User: The target is archease, a tRNA m5C methyltransferase chaperone from a Thermoplasmata archaeon; the sequence may be only one of its domains.
Target sequence: MGIWATGGTPAELFEALGLGLFALQTDLRRVEAREERALSATGVDPISLTVAYLNQLLLLQTVEGFLVRSIEARPIGRPPTGVLASVSGEKYDPARHHLRIEVKAITLHDLVIDLERGRARVIVDI
Starting binder, the first template: MYYLVLRFARDENGRLTLLSSRWVRDEDVDPEELLERLEIEEGVAAAVVIPFTEEEAERYWPRPRQ

Predicted starting complex, target first:
Amino acid sequence: MGIWATGGTPAELFEALGLGLFALQTDLRRVEAREERALSATGVDPISLTVAYLNQLLLLQTVEGFLVRSIEARPIGRPPTGVLASVSGEKYDPARHHLRIEVKAITLHDLVIDLERGRARVIVDI
Amino acid sequence: MYYLVLRFARDENGRLTLLSSRWVRDEDVDPEELLERLEIEEGVAAAVVIPFTEEEAERYWPRPRQ
Repeated sequence: MGIWATGGTPAELFEALGLGLFALQTDLRRVEAREERALSATGVDPISLTVAYLNQLLLLQTVEGFLVRSIEARPIGRPPTGVLASVSGEKYDPARHHLRIEVKAITLHDLVIDLERGRARVIVDI
Repeated sequence: MYYLVLRFARDENGRLTLLSSRWVRDEDVDPEELLERLEIEEGVAAAVVIPFTEEEAERYWPRPRQ
């Protein structure tokens, strides 16, 4: 399964990719921004950074059952080698949330991260 | 081919806010064409397109074809 994203800045692109990851798994409109979490990721290039960032988001779900509703991302460096993110959302509640697709892994397969055009494509394993 | 299309705007605090989450069915368009249209759409700061096959859409999303 693929997530295709566009954003006008590197921050918006990382934010859109992260929100796409959670929108694939559940109806994002049913997730409320009740709690906040912070995360960070590093990478030697934009591809490795993107994978590390998305894996940090996925850990929130796999470890805590946390579903993300909104993201504020702050890429670090030019080109970025790090990202700081503040996310808000809530823990999974079976009365309000239906997880129909579980993401097992972020893959490197055909990964595209074009920060100049503000375009990305990420393939996930389900 | 079905696409889940998400549109985001930037709110007064600078955060992306979901404007819409919609299914689009179109056999003659690809994800890049959809992103190109969304990039120029007024009020859209970012967008996401997720392609689903017909089988995946029927299996994973609640809305049947009508």
Every structure and binding effect discussed here is a model prediction, so experiments might show something different.
Characterise the effect of Arg10→Asn on binding to the target. Arg10, on the binder's first strand, lies against target Glu12 and forms salt bridges with Glu12 and Glu15.

Expert: Predicted binding is unaltered, so the template stays as it is. Asn10 gives up the charge but hydrogen-bonds to target Glu12. That remaining polar contact may be enough at this acidic patch.

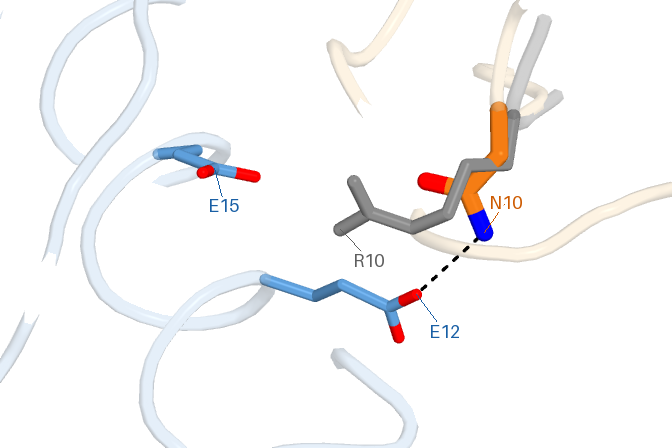
Arg10→Asn, with the old side chain in gray, the new one in orange and target residues Glu12 and Glu15 in blue. These views use one predicted model apiece and draw its polar contacts as dashes; the text follows the consensus of the predictions, so the two can differ.

User: Should I expect Glu39→Thr, Ile50→Met and Tyr60→Leu together to leave binding intact, or change it? Glu39, on the first helix, hydrogen-bonds to target Thr6 and pairs with Arg119. Ile50, on the third strand, packs on Leu24, and Tyr60, on the second helix, covers Arg100 and Ile101.

Expert: Change it, for the worse, by prediction; the template is kept. Thr39 has only slight contact with Thr6 and Arg119, and Leu60 keeps Ile101 but loses Arg100. Met50 reaches more of the target: Ile3, Gly20, Ala23 and Leu24. Losing the charge at 39 may hurt, but the three mutations can't be separated.

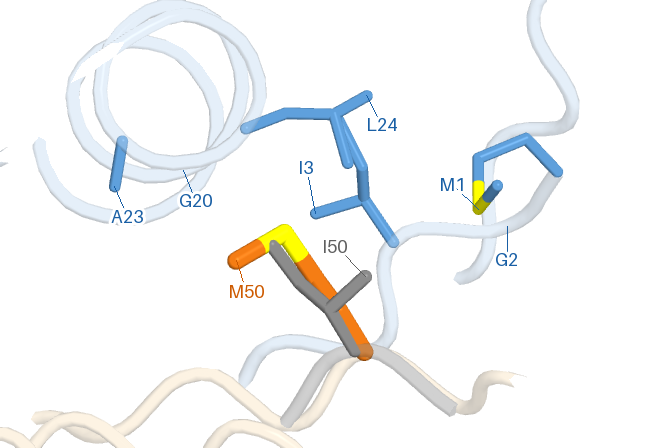
Ile50→Met beside target residues Met1, Gly2, Ile3, Gly20, Ala23 and Leu24.

User: Is Val48→Ala a gain-of-affinity substitution? Val48 is on the third strand, against target Ala16 and Gly20.

Expert: Yes, predicted affinity improves, and Ala48 joins the template. The new side chain touches only target Ala5. Around it, binder Phe8 now reaches Ala16, and Arg15 gains a salt bridge with Glu36. A smaller residue may let its neighbours settle better against the target.

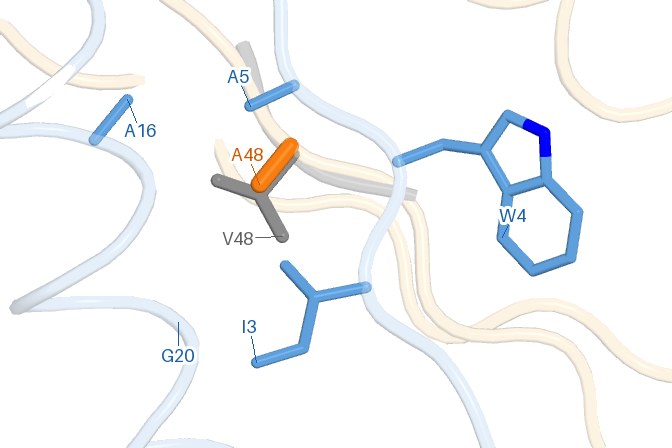
Val48→Ala beside target residues Ile3, Trp4, Ala5, Ala16 and Gly20.

User: Characterise the effect of Ala47→Pro, Tyr60→Glu and Trp61→Phe, made together. Ala47 pairs backbone to backbone with target Thr6, Tyr60 now packs on Ile101, and Trp61, in the closing loop, lies on Arg100.

Expert: Binding suffers badly in the prediction, and none of the three is kept. Yet Pro47 still pairs with Thr6, while Glu60 and Phe61 both touch Arg100. The contacts don't explain so large a loss. Proline often fits poorly within a strand, which makes it a suspect, but this variant can't prove it.

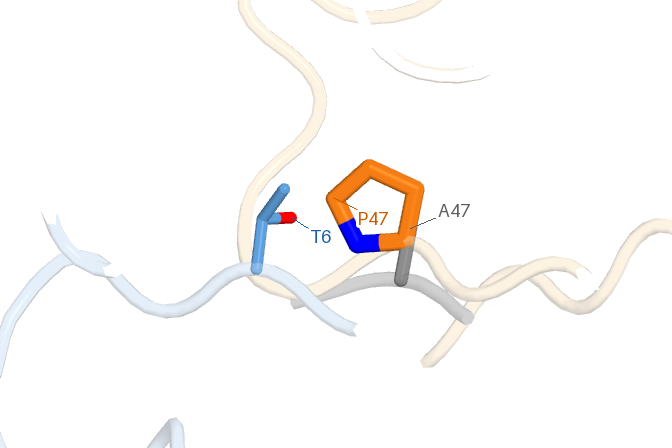
Ala47→Pro beside target Thr6.

User: Should I expect Leu6→Trp to leave binding intact, or change it? Leu6, on the first strand, sits against target Ala23.

Expert: Change it, much for the worse, according to the model, so Leu6 stays. Trp6 covers Gly20, Ala23 and Leu24, more than leucine did. Elsewhere, though, binder Leu18 loses its backbone hydrogen bond to Arg69, and Arg15 no longer packs on Glu36. The indole is probably too bulky for this spot.

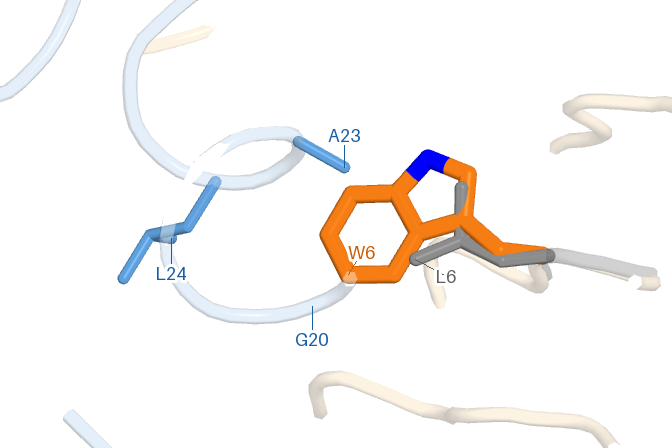
Leu6→Trp beside target residues Gly20, Ala23 and Leu24.

User: Is the set Glu36→Asp, Val49→Phe and Trp61→Asp a gain-of-affinity change? Glu36, on the first helix, scarcely meets target Arg119; Val49, on the third strand, pairs through its backbone with Trp4; Trp61 packs on Arg100.

Expert: No, it reduces predicted affinity, and the template is unchanged. Asp36 does form a salt bridge with Arg119, and Phe49 adds packing on Trp4 while keeping the backbone pairing. Asp61, however, has no steady contact with the target. Losing the tryptophan's packing may contribute, though the mutations came together.

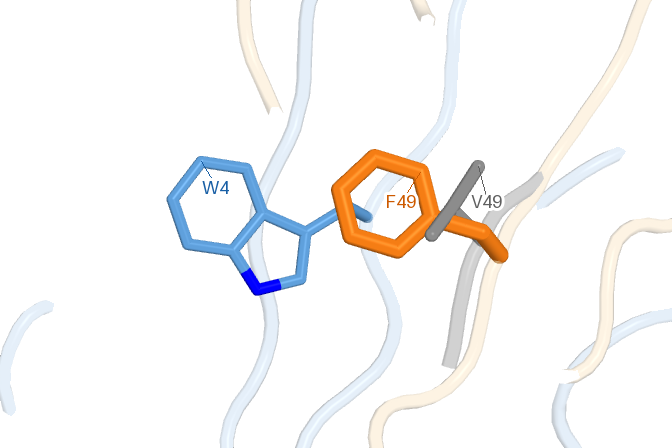
Val49→Phe beside target Trp4.

User: Characterise the effect of Ala48→Phe. In the template, Ala48 touches target Ala5.

Expert: Predicted binding suffers severely, and alanine remains. Phe48 packs on Ile3, Leu17 and Gly20, but binder Leu6 loses Ala23, and Arg15 loses its salt bridge with Glu36. The large ring likely displaces neighbours that a small residue accommodates.

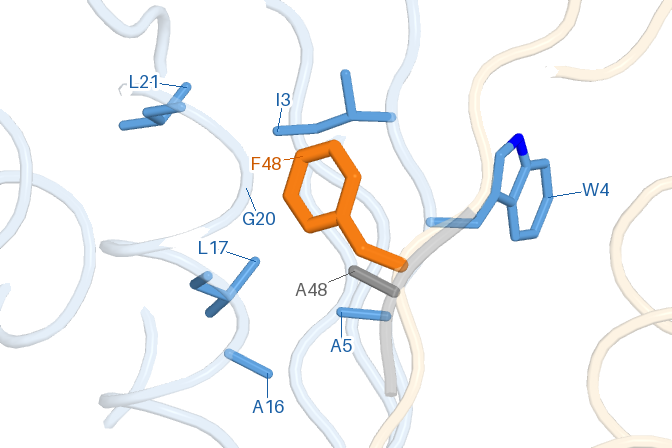
Ala48→Phe beside target residues Ile3, Trp4, Ala5, Ala16, Leu17, Gly20 and Leu21.

User: Should I expect Glu32→Tyr to leave binding intact, or change it? Glu32, on the first helix, makes a salt bridge with target Arg119.

Expert: Leave it about intact, the model suggests; the template keeps Glu32. Tyr32 packs on Trp4 and Arg119, and its side chain hydrogen-bonds to the backbone of Ala120. Binder Glu36 picks up a salt bridge with Arg119 as Glu39 loses its own. The new aromatic and polar contacts may offset the missing charge.

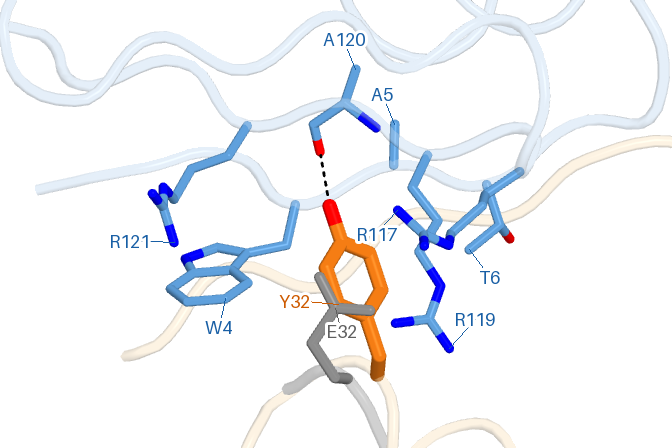
Glu32→Tyr beside target residues Trp4, Ala5, Thr6, Arg117, Arg119, Ala120 and Arg121.

User: Is the trio Arg15→Lys, Leu18→Ser and Ala46→Asn a gain-of-affinity change? On the second strand, Arg15 pairs with target Glu36, hydrogen-bonds to Ser86 and packs along Ser70, Ile71, Glu72 and Ser88, while Leu18 covers Leu28 and Arg29. Ala46, on the third strand, has only glancing contacts.

Expert: No, predicted affinity falls sharply, and all three are dropped. Lys15 keeps the Glu36 salt bridge and most of the packing but loses the Ser86 hydrogen bond. Ser18 still meets Leu28 but not Arg29, and Asn46 adds little. The smaller, polar serine may cost greasy contact, but no single mutation can be blamed with confidence.

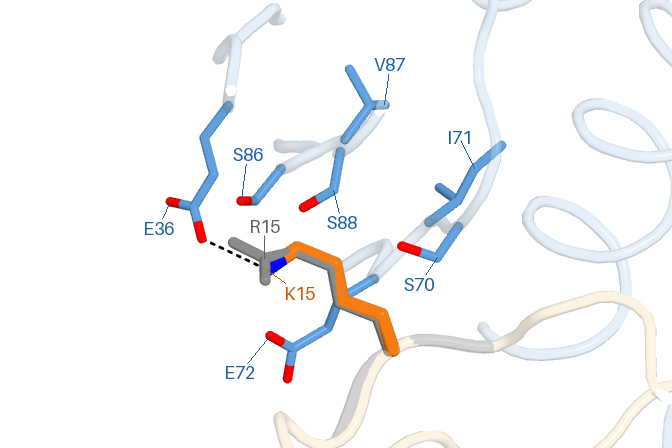
Arg15→Lys beside target residues Glu36, Ser70, Ile71, Glu72, Ser86, Val87 and Ser88.

User: Characterise the effect of Leu6→Ile, Ala45→Val and Phe52→Tyr together. Leu6 packs on target Ala23, Ala45 lies at the edge of the contact, and Phe52 packs on Met1 and Ile101. The last two are on the third strand.

Expert: Predicted binding is essentially unaltered, and the template stands. Ile6 touches Ala23 only lightly, Val45 packs on Glu12, and Tyr52 keeps the phenylalanine's contacts while hydrogen-bonding to the backbone of Leu24. These are modest changes in size and polarity, and gains may balance losses.

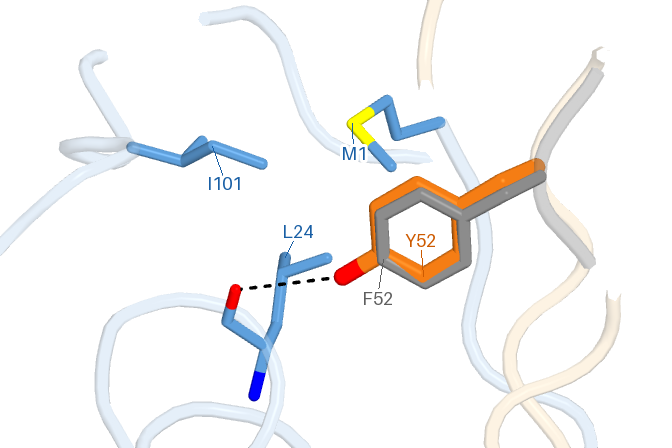
Phe52→Tyr beside target residues Met1, Leu24 and Ile101.

User: Should I expect Leu18→Tyr, Leu35→Asn and Ala47→Thr to leave binding intact, or change it? Leu18 packs on target Leu28 and Arg29, Leu35, on the first helix, covers Trp4, Ala5, Thr6 and Arg119, and Ala47 pairs with Thr6.

Expert: Change it, for the worse, in the prediction; none is carried forward. Tyr18 packs on Leu28, Arg29 and Arg69, and Thr47 adds a side-chain hydrogen bond to Thr6. Asn35 hydrogen-bonds to the backbone of Trp4 but packs only on Thr6. Swapping a greasy residue for a polar one at 35 is a plausible cause, not an isolated one.

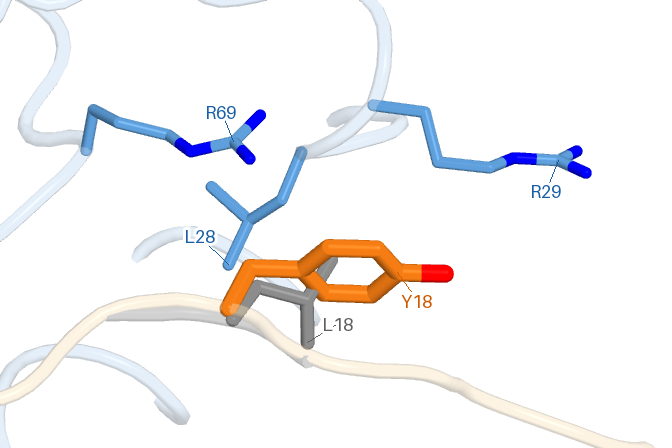
Leu18→Tyr beside target residues Leu28, Arg29 and Arg69.

User: Is the combination Glu39→Pro, Ala47→Gln and Pro51→Phe a gain-of-affinity change? Glu39 pairs with target Arg119, Ala47 with the backbone of Thr6, and Pro51, on the third strand, packs on Trp4.

Expert: No, it reduces predicted affinity, and the template holds. Phe51 spreads over Gly2, Ile3, Trp4, Arg121 and Ile123, and Gln47 keeps the backbone pairing. But Pro39 has no steady target contact, and binder Leu35 keeps only Trp4. Proline tends to disrupt helices, so position 39 is a suspect, still unproven.

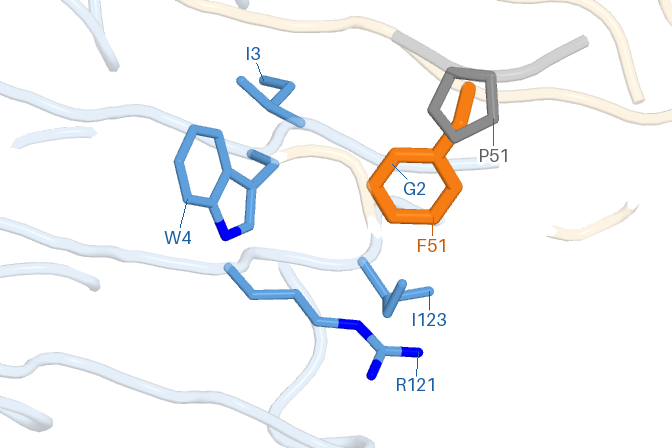
Pro51→Phe beside target residues Gly2, Ile3, Trp4, Arg121 and Ile123.

User: Characterise the effect of Leu35→His by itself. Leu35 packs on target Trp4, Ala5, Thr6 and Arg119.

Expert: Predicted binding suffers, so leucine stays. His35 touches the same four residues and even adds hydrogen bonds to Thr6 and to the backbone of Ala5 and Thr6. Meanwhile, binder Glu32 and Glu39 both lose their salt bridges with Arg119. A polar ring seems a poor replacement for leucine here.

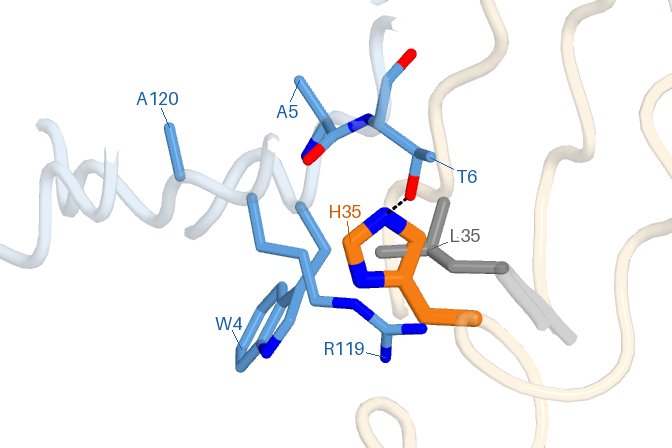
Leu35→His beside target residues Trp4, Ala5, Thr6, Arg119 and Ala120.

User: Should I expect Leu4→Phe to leave binding intact, or change it? Leu4, on the first strand, only grazes target Ala23.

Expert: Leave it intact, or nearly so, by prediction; the template keeps leucine. Phe4 also just grazes Ala23. With so little contact before or after, a small effect makes sense.

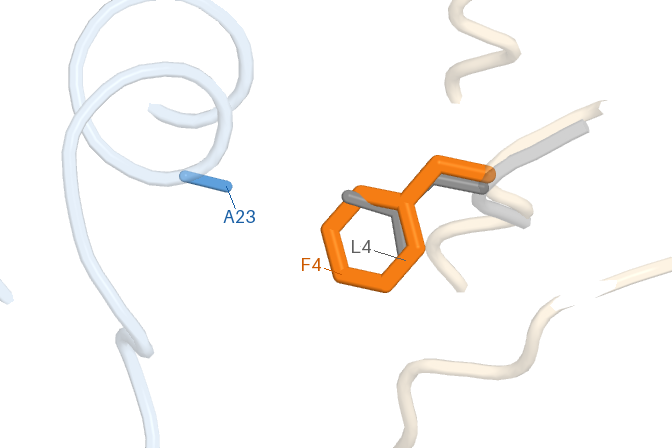
Leu4→Phe beside target Ala23.

User: Is Glu32→Asp with Tyr60→Arg and Trp61→Phe a gain-of-affinity change? Glu32 pairs with target Arg119, Tyr60 packs on Ile101, and Trp61 lies on Arg100.

Expert: No, predicted affinity is about unchanged, and the template remains. Asp32 preserves the salt bridge. Arg60 turns to Gln25 and Thr26, with side-chain hydrogen bonds to the backbone of Ala23, Leu24 and Thr26, while Phe61 moves onto Asp27. The new polar contacts may make up for those lost.

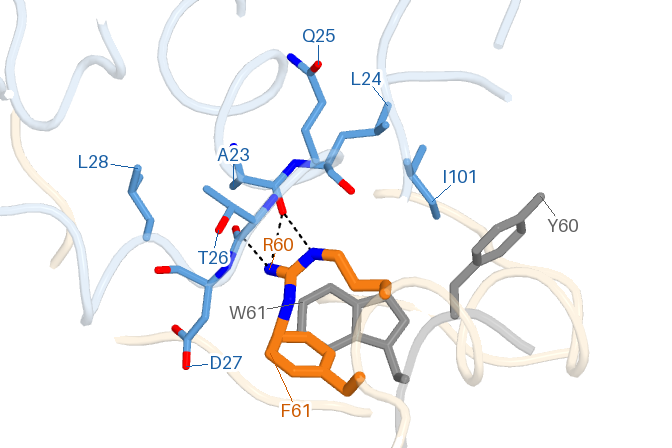
Tyr60→Arg and Trp61→Phe beside target residues Ala23, Leu24, Gln25, Thr26, Asp27, Leu28 and Ile101.

User: Characterise the effect of Leu6→Met. The leucine packs on target Ala23.

Expert: Predicted binding is about unaltered, and Leu6 is retained. Met6 still packs on Ala23, as expected of a greasy side chain of similar size.

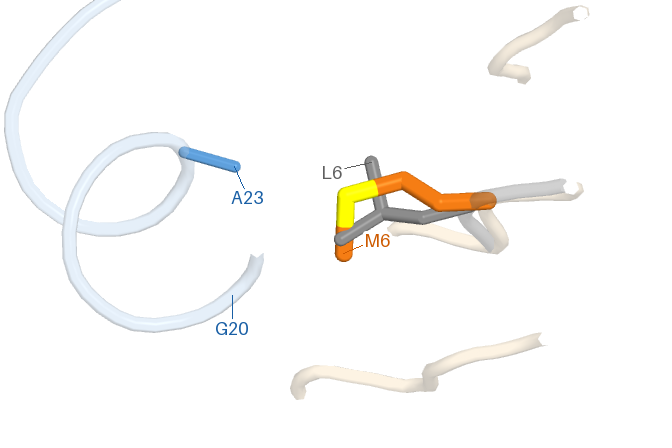
Leu6→Met beside target residues Gly20 and Ala23.

User: Should I expect Arg15→Phe, Ala46→Gly and Arg63→Glu to leave binding intact, or change it? Arg15 pairs with target Glu36, hydrogen-bonds to Ser86 and packs along the neighbouring strands; Ala46 barely meets the target; Arg63, in the closing loop, has no steady contact.

Expert: Change it, for the better, in the prediction, and all three enter the template. Phe15 loses Glu36 but packs across Ser70, Ile71, Glu72, Ser86, Val87 and Ser88. Gly46 still contributes little, while Glu63 forms a salt bridge with Arg100. The aromatic packing and the new pair of opposite charges may both help, but their shares are unknown.

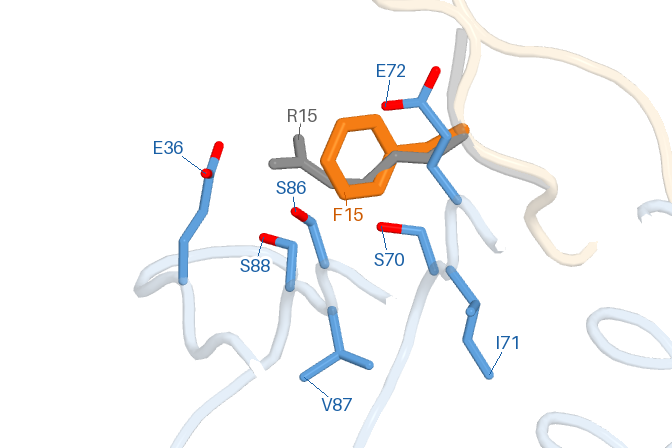
Arg15→Phe beside target residues Glu36, Ser70, Ile71, Glu72, Ser86, Val87 and Ser88.

User: Is Phe8→Lys a gain-of-affinity substitution? Phe8, on the first strand, packs on target Ala16 and Leu19.

Expert: No, it greatly reduces predicted affinity, and Phe8 stays. Lys8 still touches both residues and hydrogen-bonds to the backbone of Ala16. A charged chain is probably a poor match for this greasy surface.

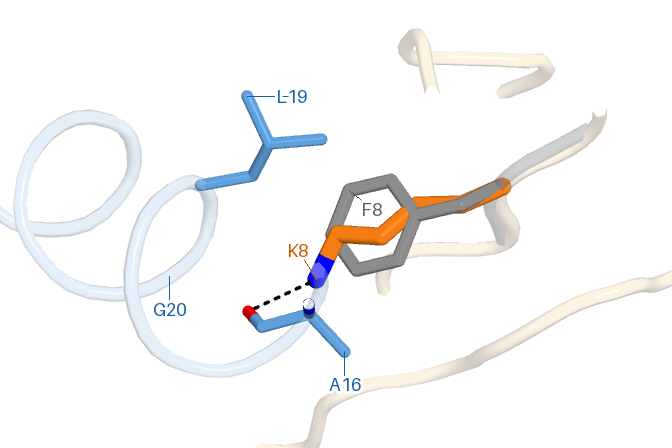
Phe8→Lys beside target residues Ala16, Leu19 and Gly20.

User: Which design is the best overall, and how does it compare with the start?

Expert: It is the template carrying Val48→Ala, Arg15→Phe, Ala46→Gly and Arg63→Glu, and its predicted binding is far better than the starting design's.
Final sequence: MYYLVLRFARDENGFLTLLSSRWVRDEDVDPEELLERLEIEEGVAGAAVIPFTEEEAERYWPEPRQ

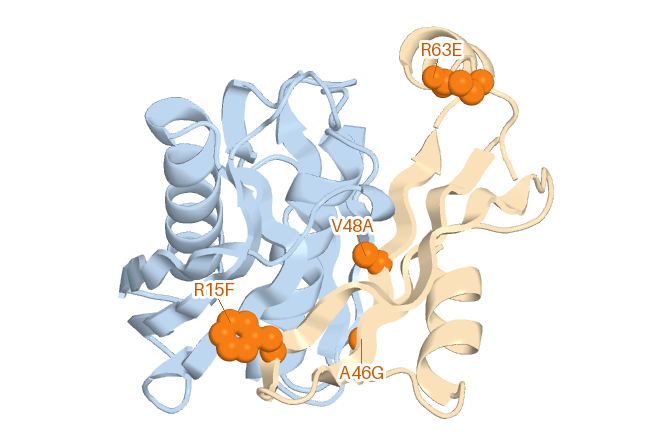
The whole final complex, with the target in pale blue, the binder in pale orange and the side chains that differ from the start as orange spheres.

User: What does this target want from a binder?

Expert: The predictions favor a greasy core with charges around it. Position 8 should stay aromatic against Ala16 and Leu19, since lysine there is costly. Position 6 suits a medium-sized greasy residue: methionine is tolerated, isoleucine is too within a group, and tryptophan is not. Position 48 wants to be small, as alanine beats valine and phenylalanine does badly. Position 35 favors leucine over histidine, and asparagine appears only in a weaker group.

On the second strand, phenylalanine at 15 looks promising along Ser70 to Ser88, though it arrived with two other mutations. Leucine at 18 is a sensible default, but its replacements were never tested alone.

At the rim, opposite charges suit the target's Arg119 and Arg100, through acids at 32 and 39 and glutamate at 63. No single charge is shown to be essential: tyrosine works at 32, and asparagine replaces Arg10 without predicted loss. Backbone pairing at 47 and 49 accompanies every variant, good or bad, so it is not sufficient by itself.

What to avoid is bulk at 6 or 48, and polar or charged side chains at 8 or 35. Be wary of proline at 39 or 47, where the evidence comes only from groups. Above all, don't judge a mutation by its new contacts alone: several that gain contacts are still predicted to bind worse.